# Nanobody variants against the *Methanococcus maripaludis* UPF0200 protein MmarC6_1392

Target, MmarC6_1392: MKLIGITGMPGSGKSAITKLAEKYKIIVVSMGDVVRYETSKQGLRLNPENVGNTAVKLREIHGKEAIAVPCLNYVNEKYKCEDFVIIEGIRSIYEVNYLKKHAELDVIAIHSSPKTRFERLSGRNREDDSNDWNTFVERDERELNFSIGSVISLADYMVVNEGNYMDFMNDLENTFKKVINVI

Starting nanobody, numbered sequentially along the chain: DVQLVESGGGLVQAGGSLRLSCAASGFNLRSYFMYWGRQAPGKGREWVSDISPDGDLIYYASSVKGRFTISRDNAKNTLYLQMNNLKPEDTALYYCVKFDDIYGPDDGVWGQGTQVTVSS

Predicted structure:
């Protein structure tokens, strides 16, 4: 079994991987859902408080490797017969290092400029999608404090999403095919 | 694009039943936690039930436990909510949600919802 890590700043278009996962019938495991699985096992509803408290507890238990430890356990328990598993929501270089130490992992980073990402996020009709540049920058700073910049910079593959959507989707699929050896 | 489309709502007498469906596209339902929420007129959103990717972990709000059943058919990429013994207080817009890939306070992706109206 090979793991495929997907990373990128908010608004980079990393969610496009869910279309490819659907097309190629590959399991996706989100780091967020690993925390939700641990929360649900305690008989707790999946609200932000309960999920956040579980994440804190996992960081206390596992240190900087945090969610990657229970993530690998979850994958091995639920999906050990799968040829490939996509891991999304990786934000820490310590998590990447743990996964590479214990499994075969390639990381695909998706990059878009801050201006482009801001424009995409501002176009949504949601509370967290304000047109406020300062709020956008604060969110980016929180992601960078998790060391996501190191994950992106040290990724095995990079796909730029700055232009035409179809060009991006073609580039992403071509990269994905290399990772799963379909070329 | 990730899309969620709810259906199966309608007008029903108290004590009746409805089955809601949520058709997913742009992702494999089997990979993700899913949940049903509802919003009554002039009220905040209420979480109703959630289900793990393979259905082995399920949670219900106390107000619906024993009356509602969440289920999923991953082969059809569809989430369900069977609602039995409906009460006027169950009147709301019902929507399904895919959780975000992060574990912070952000909401996931959600559909437009389907209206359920229970007359007394």
């Amino acid at each position: 079994m090979k793991l495929i890590g997907i990373t990128g700043m908010p608004g980079s278009g990393k969610s496009a991987i869910t279309k490819l996962a659907e097309k190629y019938k590959i399991i996706v495991v989100s780091m967020g859902d690993v925390v939700r699985y641990e929360t649900s096992k305690q008989g707790l509803r999946l609200n932000p408080e309960n999920v956040g408290n579980t994440a804190v507890k996992l960081r206390e238990i596992h240190g900087k490797e945090a969610i990657a430890v229970p993530c690998l356990n979850y994958v091995n328990e639920k999906y050990k017969c799968e040829d490939f598993v996509i891991i999304e929501g990786i934000r820490s270089i310590y998590e990447v290092n743990y996964l590479k130490k214990h499994a075969e992992l390639d990381v695909i980073a998706i990059h878009s400029s801050p201006k482009t990402r801001f424009e995409r996020l501002s176009g949504r009709n949601r509370e967290d999608d304000s047109n406020d540049w300062n709020t956008f920058v604060e969110r980016d700073e929180r992601e960078l404090n998790f060391s996501i910049g190191s994950v992106i910079s040290l990724a095995d593959y990079m796909v730029v999403n700055e232009g035409n959507y179809m060009d991006f989707m073609n580039d992403l699929e071509n990269t994905f095919k290399k990772v799963i050896n379909v070329i | 694009d990730v899309q969620l489309v709810e259906s199966g709502g309608g007008l029903v007498q108290a004590g009746g039943s409805l089955r809601l469906s949520c058709a997913a596209s742009g992702f494999n339902l089997r990979s993700y936690f899913m949940y049903w929420g509802r919003q009554a007129p002039g009220k905040g959103r209420e979480w109703v039930s959630d289900i793990s990717p393979d259905g082995d972990l399920i949670y219900y709000a106390s107000s619906v436990k024993g009356r509602f059943t969440i289920s999923r058919d991953n082969a059809k990429n569809t989430l369900y909510l069977q609602m039995n013994n409906l009460k006027p207080e169950d009147t709301a817009l019902y929507y399904c949600v895919k959780f975000d890939d992060i574990y912070g306070p952000d909401d996931g992706v959600w559909g437009q919802g389907t209206q359920v109206t229970v007359s007394s």

All structures and outcomes below were predicted computationally, and none was measured in the laboratory.

## The CDR1 and CDR2 face and the start of CDR3

The first mutant, Phe33Ile/Asp100Trp, was predicted to be strongly deleterious. In the starting nanobody, Phe33 of CDR1 lay against target Asp33, Arg36, Tyr37, Ser40 and Leu46, while the backbone of Asp100 in CDR3 hydrogen-bonded to target Arg36. The mutant could not be placed reliably on the target. Removing so well-surrounded a ring was a plausible cause, although the bulky tryptophan may also have contributed.

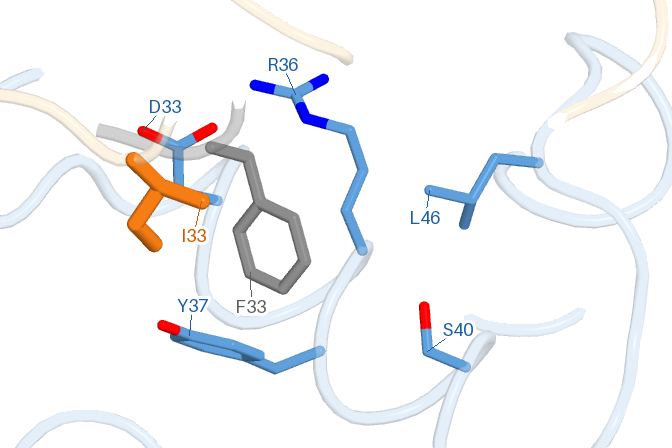
Phe33Ile beside target Asp33, Arg36, Tyr37, Ser40 and Leu46, with the old side chain gray, the new one orange and target residues blue. Only one of the repeated predictions is pictured each time, with dashes for its possible hydrogen bonds; only those that persist from model to model count as bonds in the text.

Asn28Phe/Ser31Asn, in CDR1, was predicted to weaken binding. Phe28 touched target Glu22 and Lys25 but lacked the hydrogen bond that Asn28 had made to the backbone of target Ala21. Asn31 kept the serine's bond to the target Val28 backbone, while neighboring binder Arg30 lost its hold on target Lys25 and Ile27. Either mutation could have been responsible.

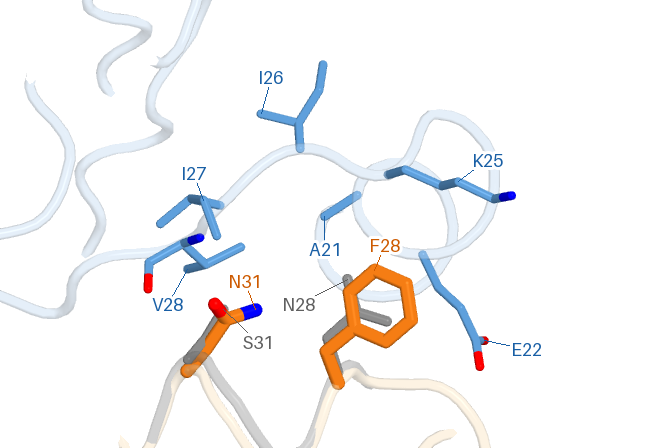
Asn28Phe/Ser31Asn with target Ala21, Glu22, Lys25, Ile27 and Val28.

With Asp54Trp in CDR2, predicted affinity was lower. The aspartate had formed a salt bridge with target Lys78, whereas tryptophan rested against that lysine and target Tyr79. CDR1 contacts also rearranged, so the cost may have extended beyond the missing charge pair.

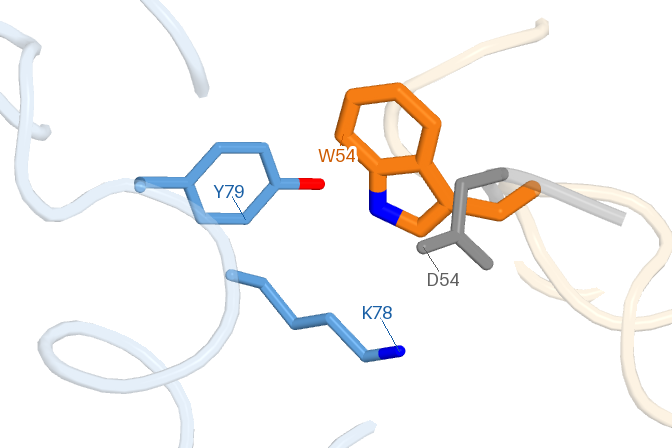
Asp54Trp next to target Lys78 and Tyr79.

The CDR2 mutant Asp50Tyr/Leu57Ser was computed to be highly unfavorable, leaving the starting design as the current lead. Asp50 had touched target Leu46, and Leu57 had covered Tyr37, Ser40 and Lys41 on a target helix. No dependable complex emerged, so crowding by tyrosine could not be distinguished from loss of the leucine's nonpolar surface.

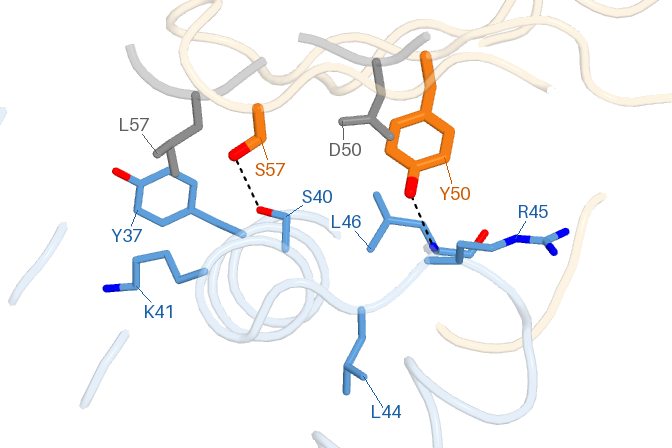
Asp50Tyr/Leu57Ser with target Tyr37, Ser40, Lys41 and Leu46.

Asp56Met/Leu57Asn was predicted to be slightly beneficial and became the current lead. Met56 gave up the aspartate's hydrogen bond to target Tyr37 and salt bridge with target Lys78, and Asn57 reached only target Ser40. These local losses did not explain the gain, although binder Asp101 acquired a salt bridge with target Arg91.

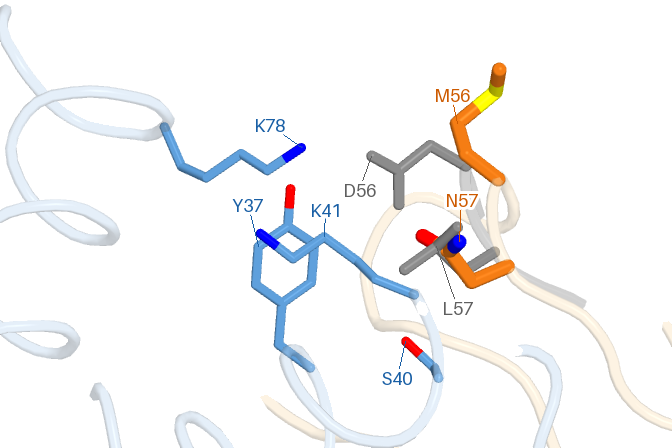
Asp56Met/Leu57Asn near target Tyr37, Ser40, Lys41 and Lys78.

Asn57Tyr was predicted to strengthen binding and was carried forward with Met56. Where asparagine had met only Ser40 of the target, tyrosine spanned Tyr37, Ser40 and Lys41, and binder Ser52 also settled against target Tyr37. A broad ring probably suited this helical surface, where it could lie against both another aromatic ring and the aliphatic stem of a lysine.

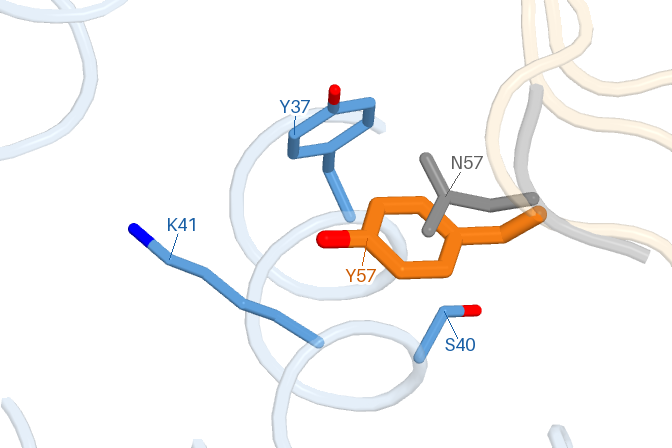
Asn57Tyr against target Tyr37, Ser40 and Lys41.

## The center of the interface and its margins

Predicted affinity was much lower for Asp107Tyr in CDR3. The aspartate had only grazed target Arg124 and Arg126, and tyrosine found no lasting partner. Farther away, binder Asp1 and Gly26 lost their bonds to target Lys19, as did binder Ser31 to target Val28. The acid may have supported the loop's shape or offered longer-range attraction to the arginines.

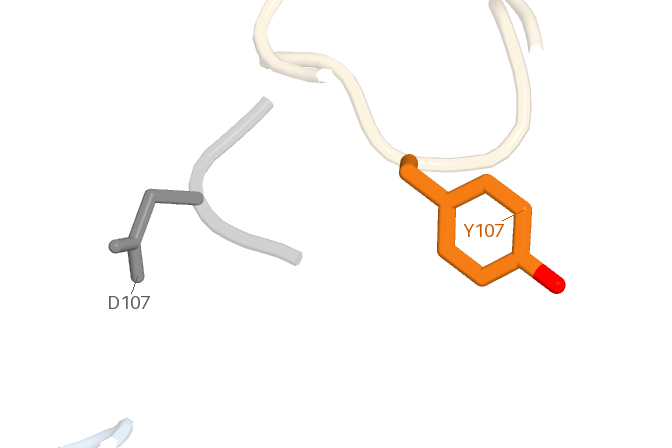
Asp107Tyr, with the old binder laid onto the new pose and no target residue near enough to draw.

Phe33Tyr was predicted to be neutral and was not retained. The ring kept its contacts with target Asp33, Arg36, Tyr37 and Leu46, and new hydrogen bonds reached target Ser40 and the Arg36 backbone. These may only have repaid the cost of stripping water from the added hydroxyl.

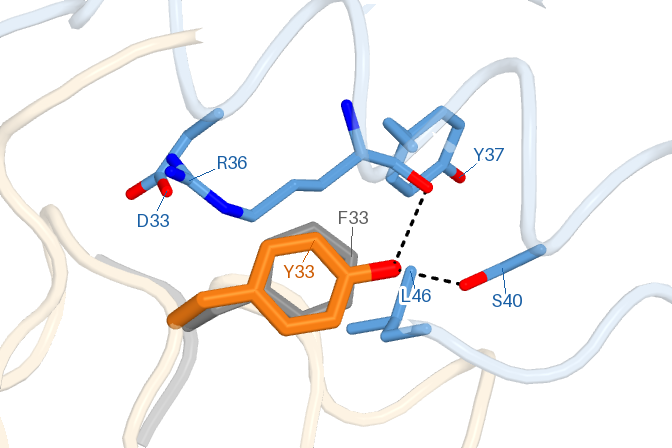
Phe33Tyr among target Asp33, Arg36, Tyr37, Ser40 and Leu46.

Gly26Ser, in CDR1, left predicted affinity essentially unchanged, and glycine stayed. Both residues bonded through their backbone to target Thr18, Lys19 and Glu22. Serine added some packing against that lysine, but the position appeared to work mainly through its main chain.

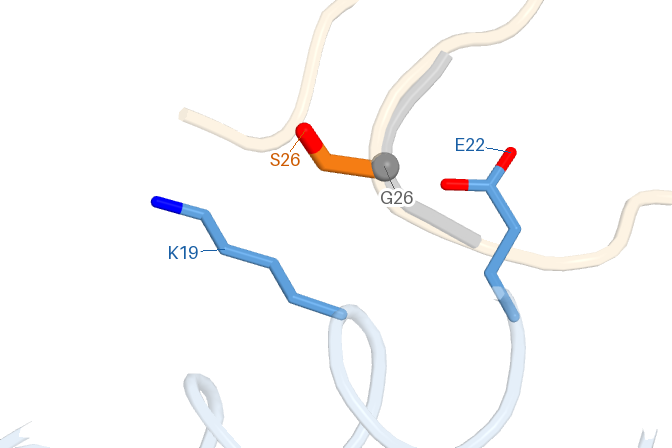
Gly26Ser beside target Lys19 and Glu22.

Asn28Phe/Tyr57Phe was computed to be neutral and was set aside. Phe28 added target Lys25 to the existing contact with Glu22, and Phe57 covered the same target residues as tyrosine. This suggested that the ring mattered more than the hydroxyl at binder position 57, though the mutations could have offset each other.

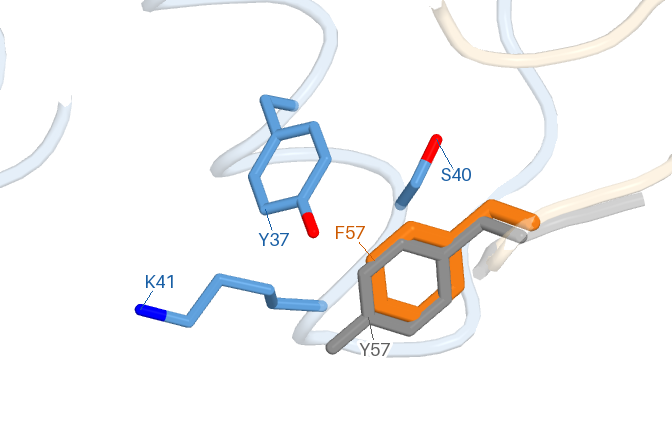
Tyr57Phe against target Tyr37, Ser40 and Lys41.

Pro53Tyr in CDR2 made no appreciable difference to predicted binding. Proline had scarcely reached target Tyr74, whereas tyrosine lay against target Asp33, Tyr37 and Tyr74. The salt bridge from binder Asp54 to target Lys78 disappeared, however, possibly cancelling the benefit, and the current lead kept its proline.

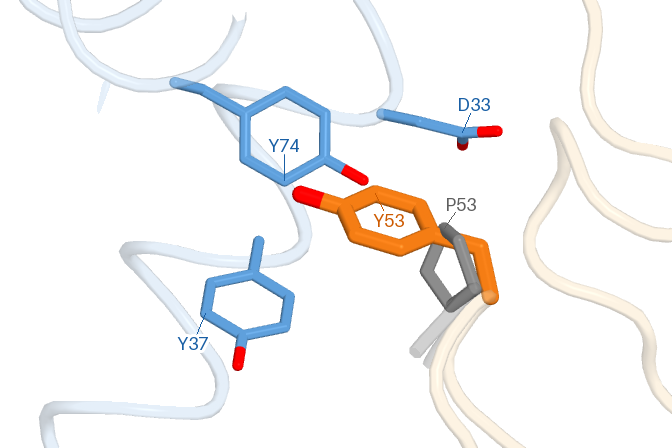
Pro53Tyr with target Asp33, Tyr37 and Tyr74.

## CDR1 along the target strand and adjoining helix

Ser31Val was predicted to weaken binding severely. Serine had fitted against target Val28 and hydrogen-bonded to its backbone, and the mutant yielded no credible bound arrangement. Valine is branched and has no hydroxyl, so it probably could neither fit as closely nor satisfy the polar backbone of the strand.

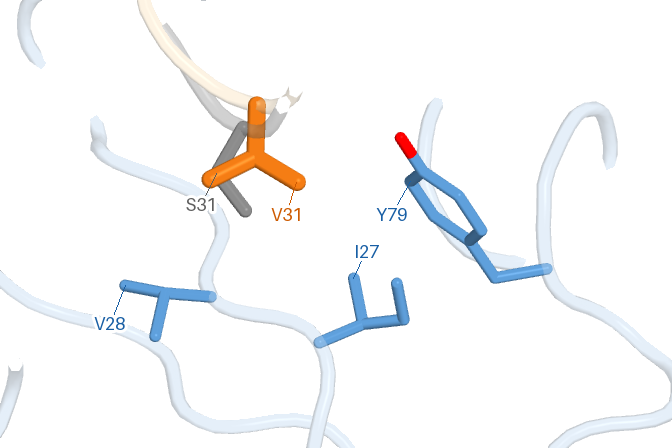
Ser31Val near target Ile27, Val28 and Tyr79.

At the next position, Tyr32Asp was computed to be very unfavorable. Tyrosine had contacted target Val28, Ser30 and Glu88, hydrogen-bonding to the last. The mutant's placement was uncertain, but aspartate would presumably have removed the aromatic packing and brought a negative charge toward that glutamate.

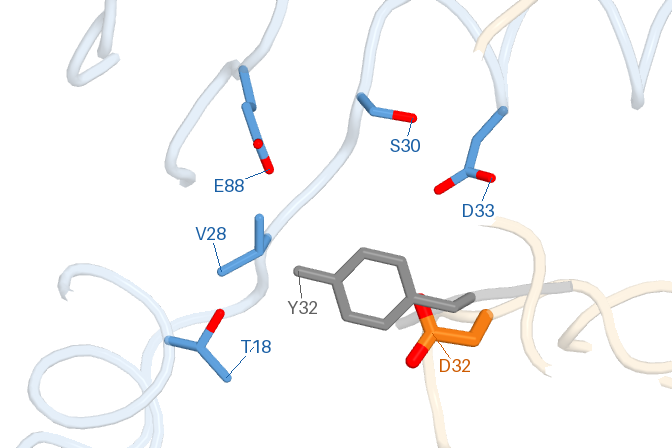
Tyr32Asp with target Val28, Ser30, Asp33 and Glu88.

Ser31Asn, now on its own, gave a much lower predicted affinity. Asparagine still touched target Val28 but made no bond to its backbone, and binder Gly26, Asn28 and Tyr32 also lost contacts. Since asparagine had kept that bond in the earlier, also unfavorable Asn28Phe/Ser31Asn mutant, the site seemed to require serine's small size as well as its polarity.

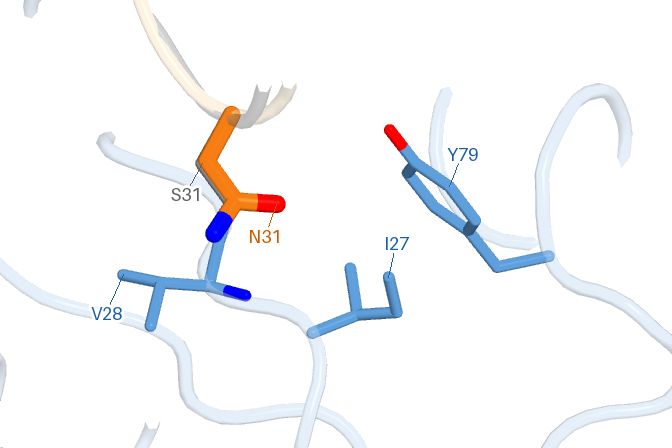
Ser31Asn near target Ile27, Val28 and Tyr79.

Phe27Asn was predicted to be neutral and was not adopted. Phenylalanine had only brushed target Thr18 and Glu22, while Asn27 bonded to that glutamate through its backbone. The nanobody shifted, losing bonds to target Thr18 and Lys19 but gaining salt bridges from its Arg30 and Asp100 to target Glu82 and Arg126, respectively, in what may have been an even exchange.

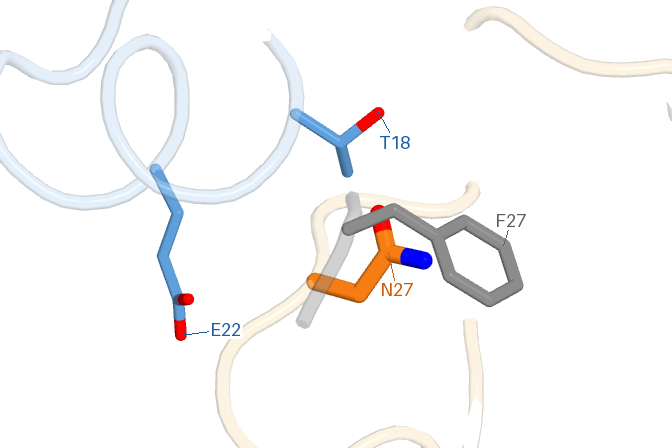
Phe27Asn beside target Thr18 and Glu22.

## CDR3 and the CDR1 flank

Met56Glu/Tyr103Asp was predicted to be deleterious. Met56 had made little contact, and Glu56 formed a salt bridge with target Lys78. Tyr103 had bonded to target Arg59 and leaned on target Phe146; in a shifted complex, Asp103 paired with target Arg124 and Arg139 but also approached target Asp129. The new salt bridges apparently did not make up for lost aromatic packing and charge repulsion, although neither mutation was examined alone.

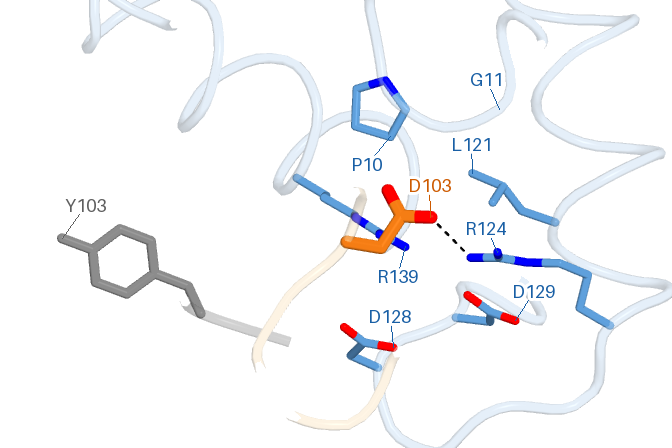
Tyr103Asp near target Pro10, Arg124, Asp129 and Arg139, with the old binder laid onto the new pose.

Asn28Leu/Gly104Asp was computed to be favorable, and both mutations entered the current lead. Asparagine had touched only target Glu22, whereas leucine lay across target Ala21, Glu22 and Lys25, whose methyl and methylene groups offer nonpolar surface. Asp104 came marginally within reach of target Arg139, where glycine had lacked a partner, and binder Ile102 and Tyr103 gained contacts with target Val51 and Arg91, respectively. The gain could not be assigned to either mutation.

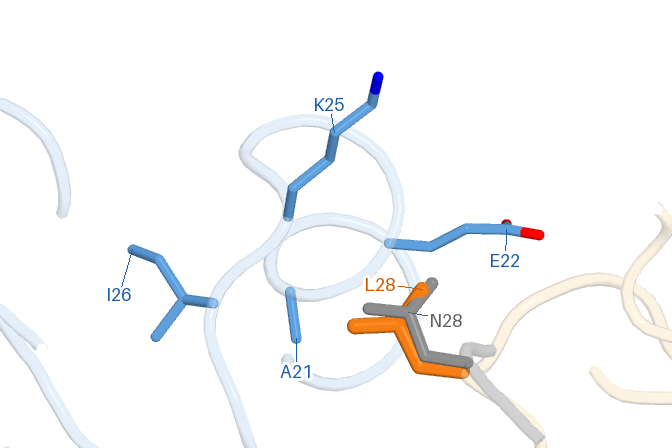
Asn28Leu against target Ala21, Glu22, Lys25 and Ile26.

Predicted affinity was higher with Phe99Leu, which was carried forward. Both side chains only skirted target Asp33 and Arg36, and the contact gained, between binder Phe27 and target Thr18, involved another loop. The contacts therefore offered no clear explanation.

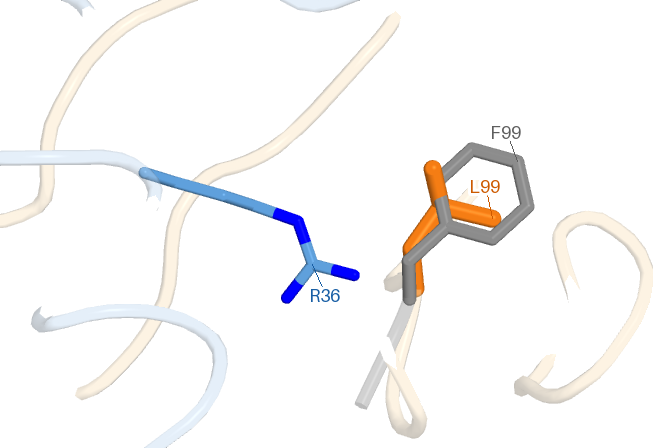
Phe99Leu next to target Arg36.

Ser31Asn/Ile102Leu was predicted to weaken binding greatly. Asn31 touched target Ile27 and Val28 but lacked the serine's bond to the strand. Leu102 kept the isoleucine's contacts with target Val35 and Val51 and exchanged target Gly32 for Ala55. Because Ser31Asn alone had been so costly, it was the likelier cause, and the effect of Leu102 remained unresolved.

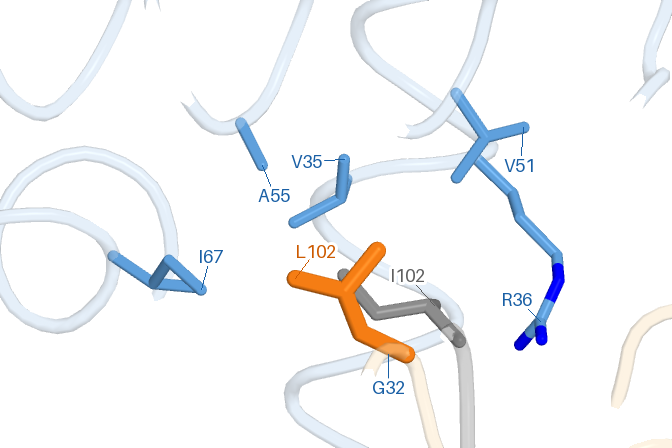
Ile102Leu among target Gly32, Val35, Val51 and Ala55.

## The interface as a whole

The best design was Asn28Leu/Asp56Met/Leu57Tyr/Phe99Leu/Gly104Asp, with a predicted affinity far higher than that of the starting nanobody.

Its sequence was: DVQLVESGGGLVQAGGSLRLSCAASGFLLRSYFMYWGRQAPGKGREWVSDISPDGMYIYYASSVKGRFTISRDNAKNTLYLQMNNLKPEDTALYYCVKLDDIYDPDDGVWGQGTQVTVSS

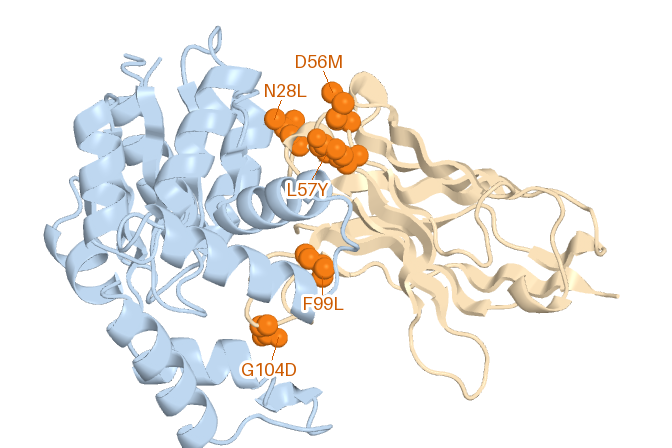
The final complex, with the target pale blue, the binder pale orange and side chains that differ from the start as orange spheres.

The predictions favored a binder anchored by CDR1: a small hydrogen-bonding serine at position 31 against the target Val28 backbone, tyrosine at 32 reaching target Glu88, and an aromatic ring at 33 beside target Arg36 and Tyr37. In CDR2, they favored an aromatic residue at 57 over target Tyr37, Ser40 and Lys41, and aspartate over tryptophan at 54 near target Lys78. In CDR3, they preferred leucine at 99 and aspartate at 107 despite scant direct contact, while Ile102 and Tyr103 supplied nonpolar packing near target Val51 and Phe146. Binder Leu28 and Asp104 were supported only as a pair.

The models argued against valine or asparagine at binder position 31, aspartate at 32 and tyrosine at 107 and, less directly, against removing the rings at 33 and 103 or combining Tyr50 with Ser57. Extra contacts at positions 26, 33 and 53 brought no predicted gain, so preserving the close fit of CDR1 appeared to matter more than adding interactions.